# Shaping a minibinder for a bacterial DUF4160 protein

The target is a bacterial DUF4160 domain-containing protein: MPKVFDWNGYRFHFFANEGDPREPPHIHVTRGRDTAKFWLRPDVSLAYDRGFPPRVLSELARVIEARRDDIESAWHDFFA

The starting design is a 72-residue minibinder: MSLEELEALKNRIVDYGYDNPEEFLRLVAAASGQEEEEEAEDEEDRDEYFAYLFAQFVDGLENFIRRRAAAQ

This is the structural model for those sequences.
């Protein structure tokens, strides 16, 4: 699992598969059986979520926004 | 089947898998013709292996539903 970072018990990571066509840059967030996927472009936005309450999703989005440049760099390094 | 019904079915499948991790891993091994990884001997390593594989499966289900919604 390509982990990018952990924050407050949430794991922010990629999956090591990309089909054709490759999806736009995004990041997954996992804690236990709760999961979410966020697109990084054009703005940070929720692709899907399961189990996280809305307050948590808003908080996760802000964390991703604050680190977007680093996450995008990691994305391109991993999927280059 | 409607999008609402697909969402409900997805949630039931996902809950079943998290409630029955050994069943999921057994099915994966059977489908691939491989034994479960023996190098994951302690419980934390097996839990991590399950978590990664099952989350990848869940991502596939979510993408399928999104594609179905877009193809209306």
């Amino acid at each position: 699992m390509p982990k990018v970072f952990d924050w407050n018990g949430y794991r922010f990571h990629f999956f090591a598969n990309e089909g054709d066509p490759r999806e736009p840059p995004h990041i997954h967030v996992t804690r236990g059986r709760d999961t979410a996927k966020f697109w990084l472009r054009p703005d940070v936005s929720l692709a899907y979520d399961r189990g996280f309450p809305p307050r948590v999703l808003s908080e996760l989005a802000r964390v991703i926004e604050a680190r977007r440049d680093d996450i995008e760099s990691a994305w391109h390094d991993f999927f280059a | 089947m409607s999008l609402e019904e697909l969402e409900a079915l997805k949630n039931r499948i996902v809950d079943y898998g998290y409630d029955n991790p050994e069943e999921f891993l057994r099915l994966v091994a059977a489908a691939s013709g491989q034994e479960e990884e023996e190098e994951a001997e302690d419980e934390e390593d097996r839990d991590e292996y399950f978590a990664y594989l099952f989350a990848q499966f869940v991502d596939g289900l979510e993408n399928f539903i999104r594609r179905r919604a877009a193809a209306q």

The site spans strands and loops, mixing the target's positive Arg11, Arg33, Lys37 and Arg50 with its aromatic Phe15 and Tyr48 and its acidic Glu23. The binder meets it with helices 1 and 3. Below, residues belong to the binder unless marked as the target's.

Every structure and binding outcome here comes from computation, not experiment. Each round mutates the best design so far, called the parent, and is judged against it.

## Helix 1 and helix 3

What does Asn11Gly + Tyr18Leu do in helix 1?

Result: Predicted binding is about the same, and the parent stays. Tyr18 lies against target Arg33 and makes a backbone hydrogen bond to it, while Asn11 grazes target Arg50. The mutant cannot be placed reliably, so contacts do not explain the tie.

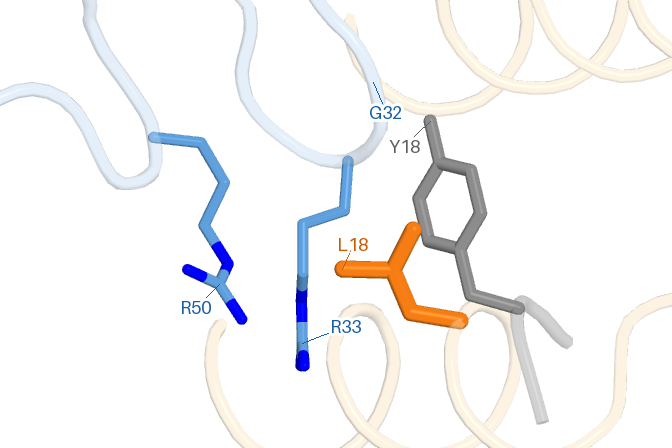
Tyr18Leu near target Gly32, Arg33 and Arg50, with the old side chain gray, the new one orange and target residues blue. These views use one predicted model apiece and draw its polar contacts as dashes; the description keeps to bonds found in a majority of the models.

How does Asn11Glu + Asn63Arg, one mutation in each helix, fare?

Result: The pair is expected to enhance affinity and becomes the parent. Negatively charged Glu11 forms a salt bridge with target Arg50, while position 63 trades a hydrogen bond to target Lys37 for packing against target Glu23. The binder also shifts, bringing Tyr18 against target Asp34, Arg50 and Gly51. Either mutation could be responsible.

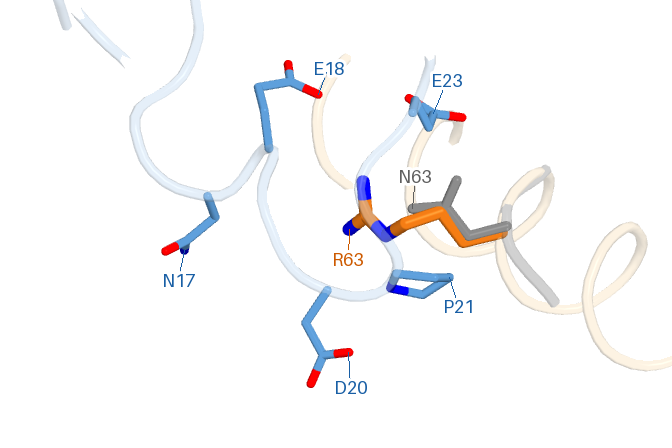
Asn63Arg near target Pro21 and Glu23, with the old binder overlaid on the new pose.

What follows from Phe54Leu + Val58Ile, midway along helix 3?

Result: Predicted binding is far weaker, and the pair is dropped. In the parent, Phe54 rests on target Thr35 and Arg50, and Val58 on target Tyr48. Both replacements remain hydrophobic but change shape; without a dependable pose, the cause of the loss is unclear.

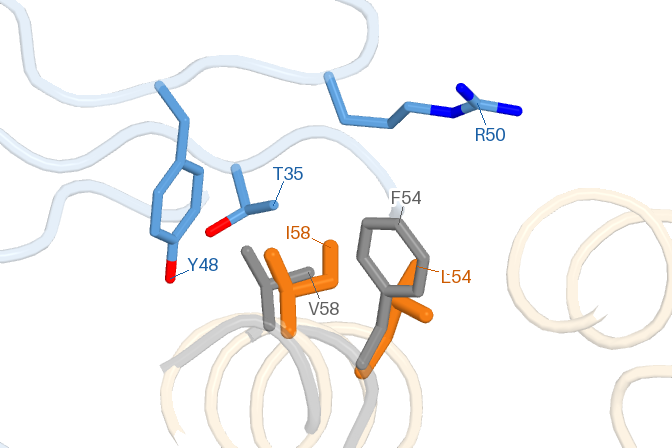
Phe54Leu + Val58Ile with target Thr35, Tyr48 and Arg50.

Does Glu4Ala + Glu7Lys, early in helix 1, change anything?

Result: Expected affinity hardly moves, so the parent remains. Neither position holds a lasting contact before or after, which may be why the change in charge matters little.

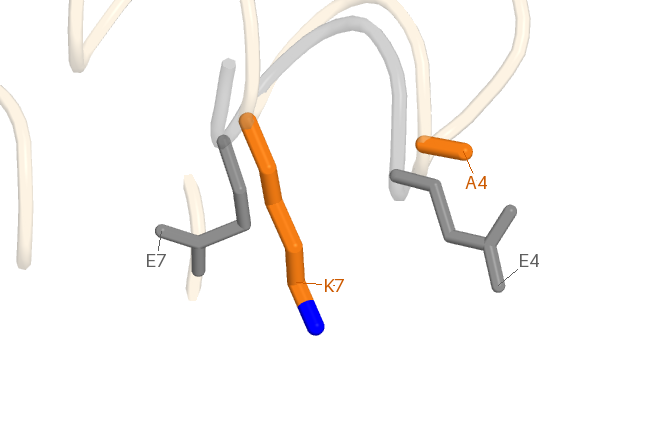
Glu4Ala + Glu7Lys, with the old binder overlaid on the new pose and no target residue close enough to draw.

## Position 63 and the target's Glu23 loop

What happens with Phe50Tyr + Arg63Met in helix 3?

Result: It is expected to reduce affinity and is not kept. Uncharged Met63 only brushes target Glu23, Lys37 and Trp39, and Tyr50 loses a faint touch on target Arg33. The binder shifts, and Tyr18 lets go of target Asp34, Arg50 and Gly51.

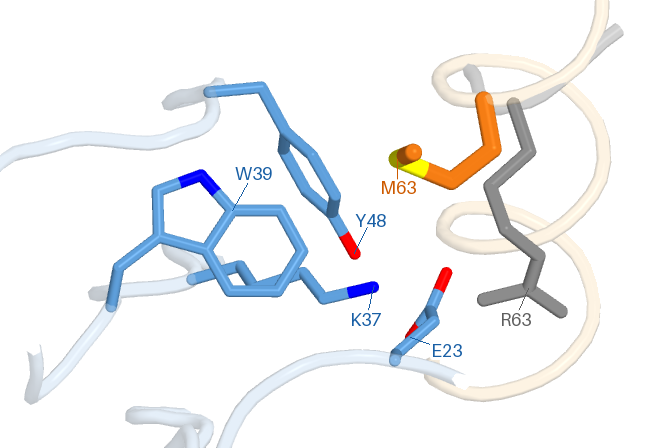
Arg63Met near target Glu23, Lys37 and Trp39, with the old binder overlaid on the new pose.

How about Gln56Ile + Arg63Tyr?

Result: Predicted binding is weaker, and the parent stands. Ile56 meets target Phe15 as glutamine does, but Tyr63 leans on target Pro21 instead of target Glu23. Farther away, Tyr52 loses contact with target Arg11, His13 and Thr30, which may contribute.

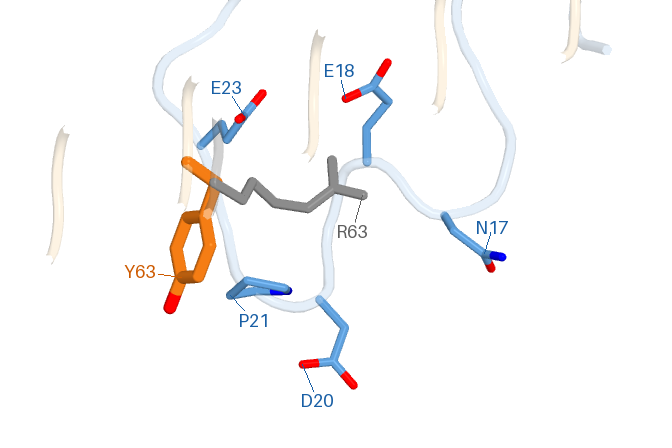
Arg63Tyr beside target Asp20, Pro21 and Glu23.

What does Asp47Asn + Arg63Asn do?

Result: The mutant has weaker predicted binding and is set aside. Asn47 keeps the contact with target Arg33 but not target Gly32, while Asn63 hydrogen-bonds to target Glu23. Each mutation removes a charge near an opposite one, a plausible cost.

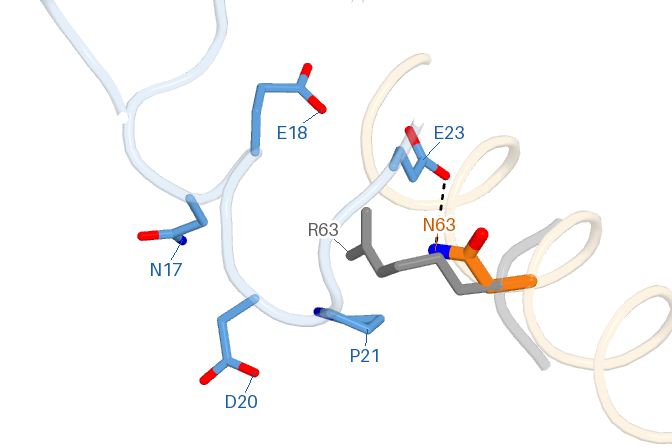
Arg63Asn beside target Asn17, Glu18 and Glu23.

Where does Glu11Pro + Arg63Gln lead?

Result: This pair is expected to reduce affinity, leaving the parent in place. Gln63 still meets target Glu23, but Pro11 gives up the salt bridge to target Arg50. Proline also lacks the backbone NH that helices use for hydrogen bonding, so it may disturb helix 1.

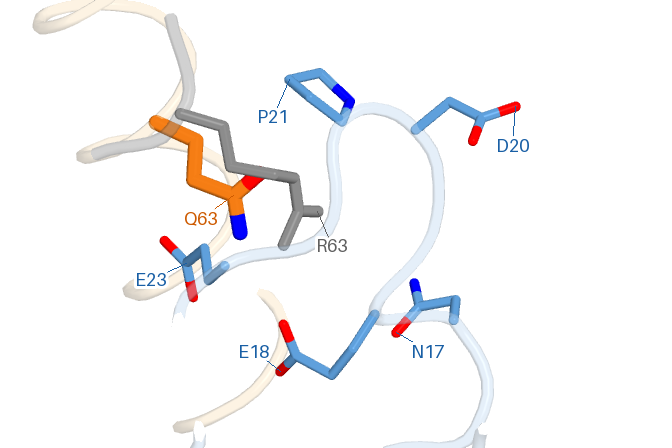
Arg63Gln beside target Asp20, Pro21 and Glu23.

## Around the target's Phe15 and Tyr48

What is the effect of Tyr18Glu + Tyr52Ser?

Result: Predicted binding is much weaker, so both tyrosines stay. Tyr18 spans target Arg33, Asp34, Arg50 and Gly51. In helix 3, Tyr52 nestles among target Met1, His13, Phe15 and Thr30 and hydrogen-bonds to target Arg11. The mutant's placement is uncertain, but smaller polar side chains probably cannot cover the same surface.

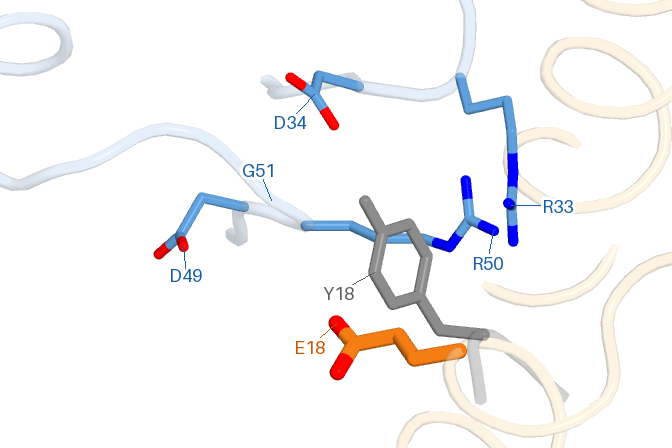
Tyr18Glu with target Arg33, Asp34, Arg50 and Gly51.

How does Phe54Leu + Gln56Tyr compare with the parent?

Result: It is expected to reduce affinity sharply and is discarded. No trustworthy pose emerges. A bulky tyrosine might crowd target Phe15, where Gln56 sits, but this round cannot separate that from the change at 54.

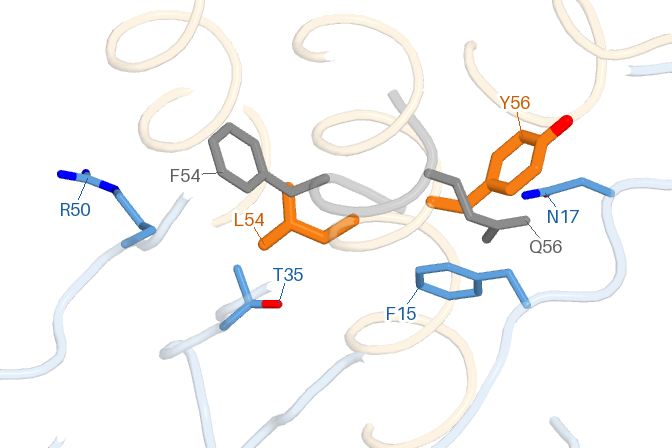
Phe54Leu + Gln56Tyr with target Phe15, Asn17, Thr35 and Arg50.

What comes of Gly17Val + Val58Ile?

Result: Predicted binding is far stronger, making this the new parent. Ile58 offers target Tyr48 a slightly larger hydrophobic partner than Val58. Position 17 has no stable target contact either way, though replacing flexible glycine may steady helix 1. Arg63 actually loses its packing against target Glu23, so contacts alone do not explain the gain.

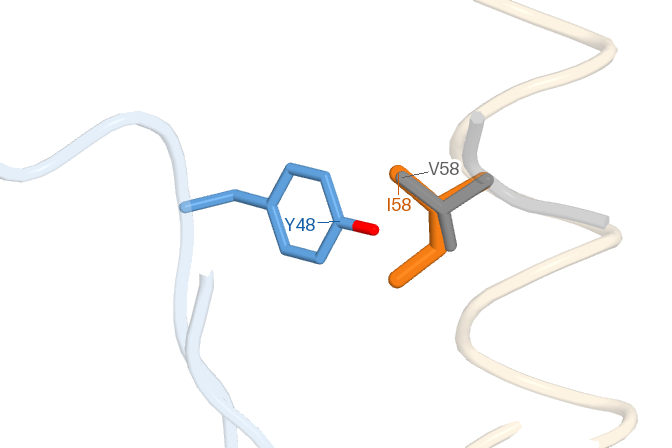
Val58Ile beside target Tyr48.

What does Val14Ala + Asp59His bring?

Result: Much weaker binding is predicted, and the parent is retained. Asp59 forms a salt bridge with target Lys37 and a hydrogen bond with target Tyr48; His59 instead bonds to target Glu23 and the backbone of target Glu18. In helix 1, the shorter Ala14 scarcely reaches target Arg50. The new bonds apparently do not repay the losses.

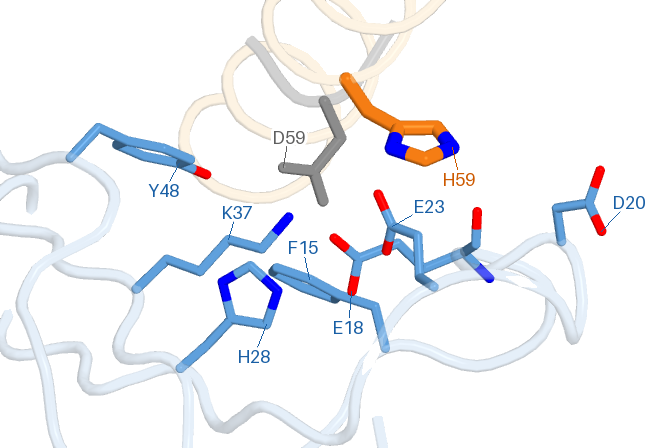
Asp59His among target Glu18, Glu23, Lys37 and Tyr48.

How does helix 3 take Ala55Asn + Glu62Met?

Result: The pair is expected to reduce affinity greatly and is rejected. Asn55 adds hydrogen bonds to target His28 and Thr35, but neutral Met62 loses the salt bridge to target Lys37, and Tyr52 parts from target Met1 and Arg11. A larger residue at 55 may displace its neighbours.

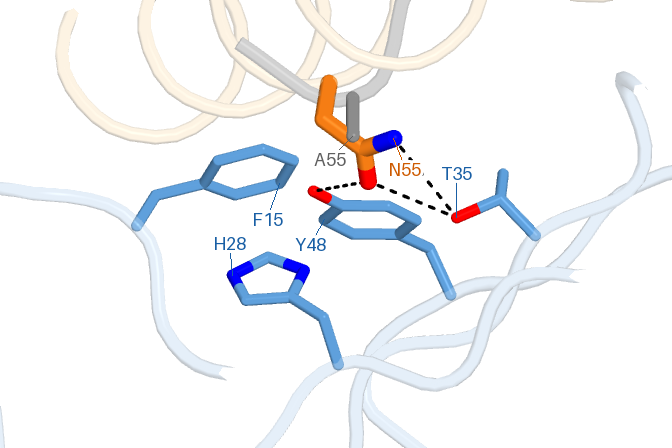
Ala55Asn among target Phe15, His28, Thr35 and Tyr48.

## The target's arginines and Lys37

What happens with Glu11Tyr + Glu48Asp?

Result: Predicted binding is far weaker, so neither is adopted. Asp48 in helix 3 preserves the salt bridge to target Arg11, but Tyr11 abandons target Arg50. Tyr18 also loses hydrogen bonds to target Arg33 and Asp34, suggesting a loosened helix 1.

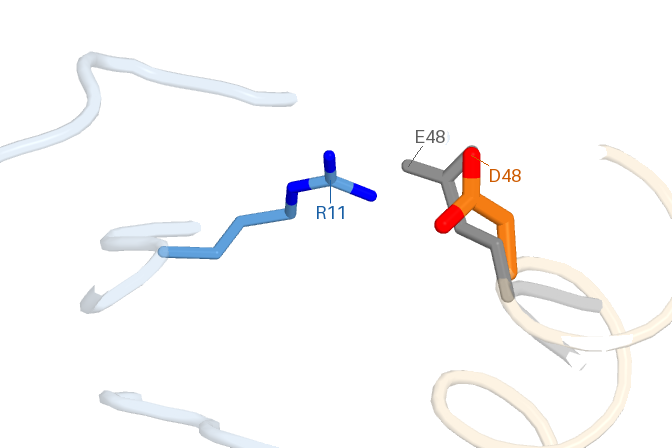
Glu48Asp beside target Arg11, with the old binder overlaid on the new pose.

What about Asp59Ser + Glu62Lys?

Result: These mutations are expected to reduce affinity steeply, and the parent holds. Both original acids pair with target Lys37 and touch target Tyr48. The mutant has no reliable pose, but removing one negative charge and reversing the other could turn attraction into repulsion.

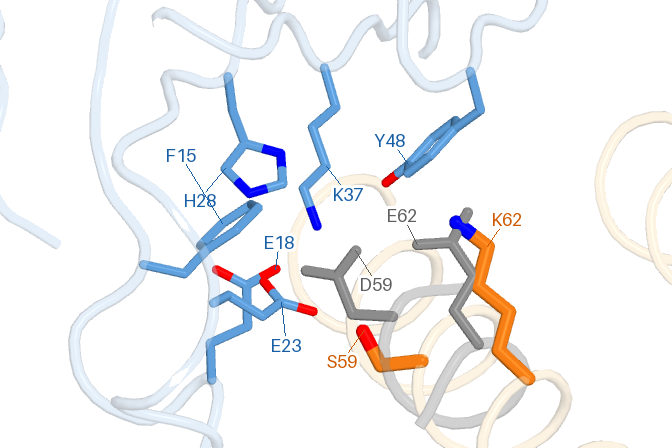
Asp59Ser + Glu62Lys with target Glu23, Lys37 and Tyr48.

How does helix 1 respond to Val14Ala + Tyr18Leu?

Result: The design has much weaker predicted binding and is dropped. Ala14 still reaches target Arg50, but Leu18 keeps only the packing against target Arg33 from tyrosine's network. Losing the ring and hydroxyl is a likely cost. The first round may have tolerated leucine because that network was then less developed.

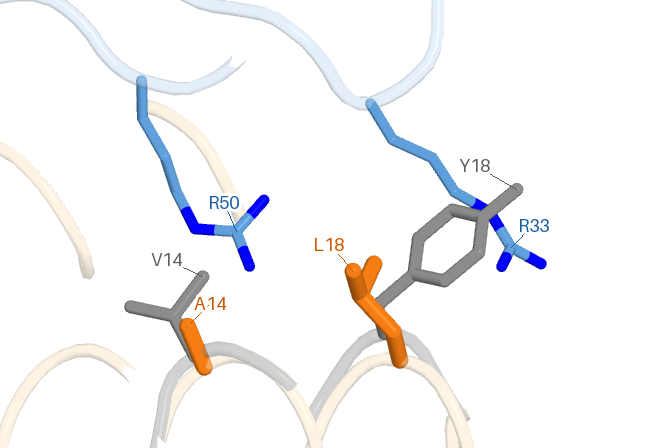
Val14Ala + Tyr18Leu near target Arg33 and Arg50, with the old binder overlaid on the new pose.

What does Tyr49Arg + Phe54Leu do in helix 3?

Result: It is expected to enhance affinity and becomes the parent. Position 49 makes no lasting target contact before or after, and Leu54 keeps target Arg50 while losing target Thr35, so contacts do not explain the gain. Phe54Leu also appears in two large losses, suggesting that its partner mutation or the parent matters.

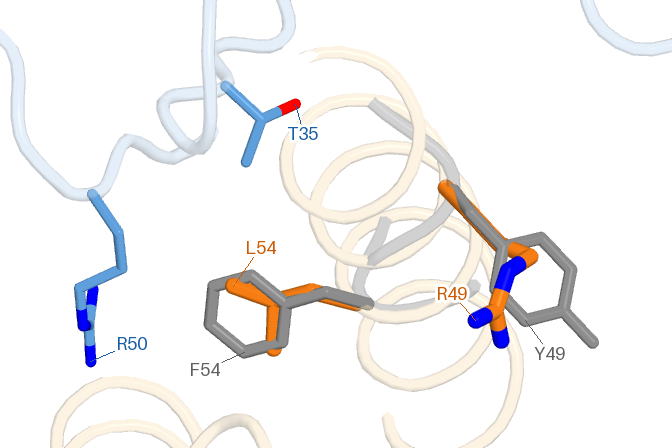
Tyr49Arg + Phe54Leu with target Thr35 and Arg50.

How does Asp47Leu + Glu48Asp fare?

Result: Predicted binding is weaker, and the parent is kept. Leu47 touches target Arg33 without a complementary charge and loses target Gly32. The shorter Asp48 still pairs with target Arg11, perhaps with poorer geometry.

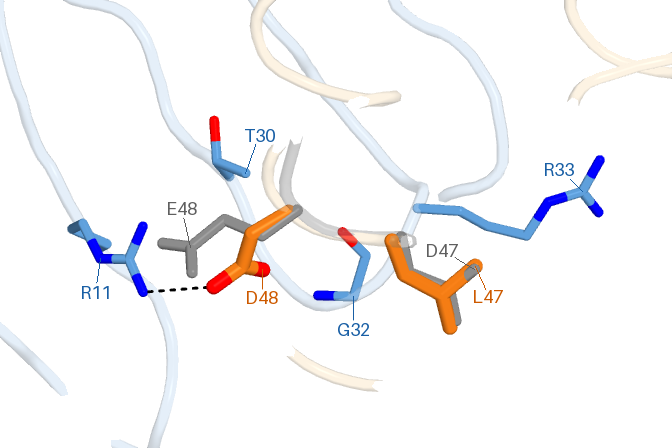
Asp47Leu + Glu48Asp with target Arg11, Thr30, Gly32 and Arg33.

## The whole interface

The best design carries Asn11Glu + Gly17Val + Tyr49Arg + Phe54Leu + Val58Ile + Asn63Arg, and its predicted binding is far stronger than the starting design's, with a confidently modelled interface.

Its sequence is: MSLEELEALKERIVDYVYDNPEEFLRLVAAASGQEEEEEAEDEEDRDERFAYLLAQFIDGLERFIRRRAAAQ

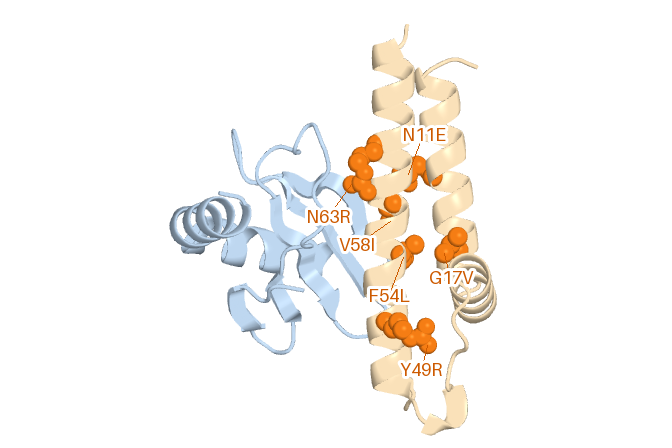
The final complex, with the target pale blue, the binder pale orange and mutated side chains as orange spheres.

Because mutations come in pairs, preferences at single positions are inferences. The predictions favor acids facing the target's positive residues: Glu11 and Asp15 at target Arg50, Asp47 near target Arg33, Glu48 at target Arg11, and Asp59, with Glu62 nearby, at target Lys37.

They also favor tyrosines at 18 and 52, which both pack and hydrogen-bond, small Ala55 and polar Gln56 over target Phe15, and hydrophobic Val14 and Leu54 at target Arg50. Ile58 covers target Tyr48 and is favored together with Val17, as Leu54 is with Arg49. Arginine fares best at 63, near the target's acidic loop, although its contact does not persist.

The predictions argue against removing or reversing the interface acids, shrinking the two tyrosines, or gaining hydrogen bonds at the expense of a salt bridge.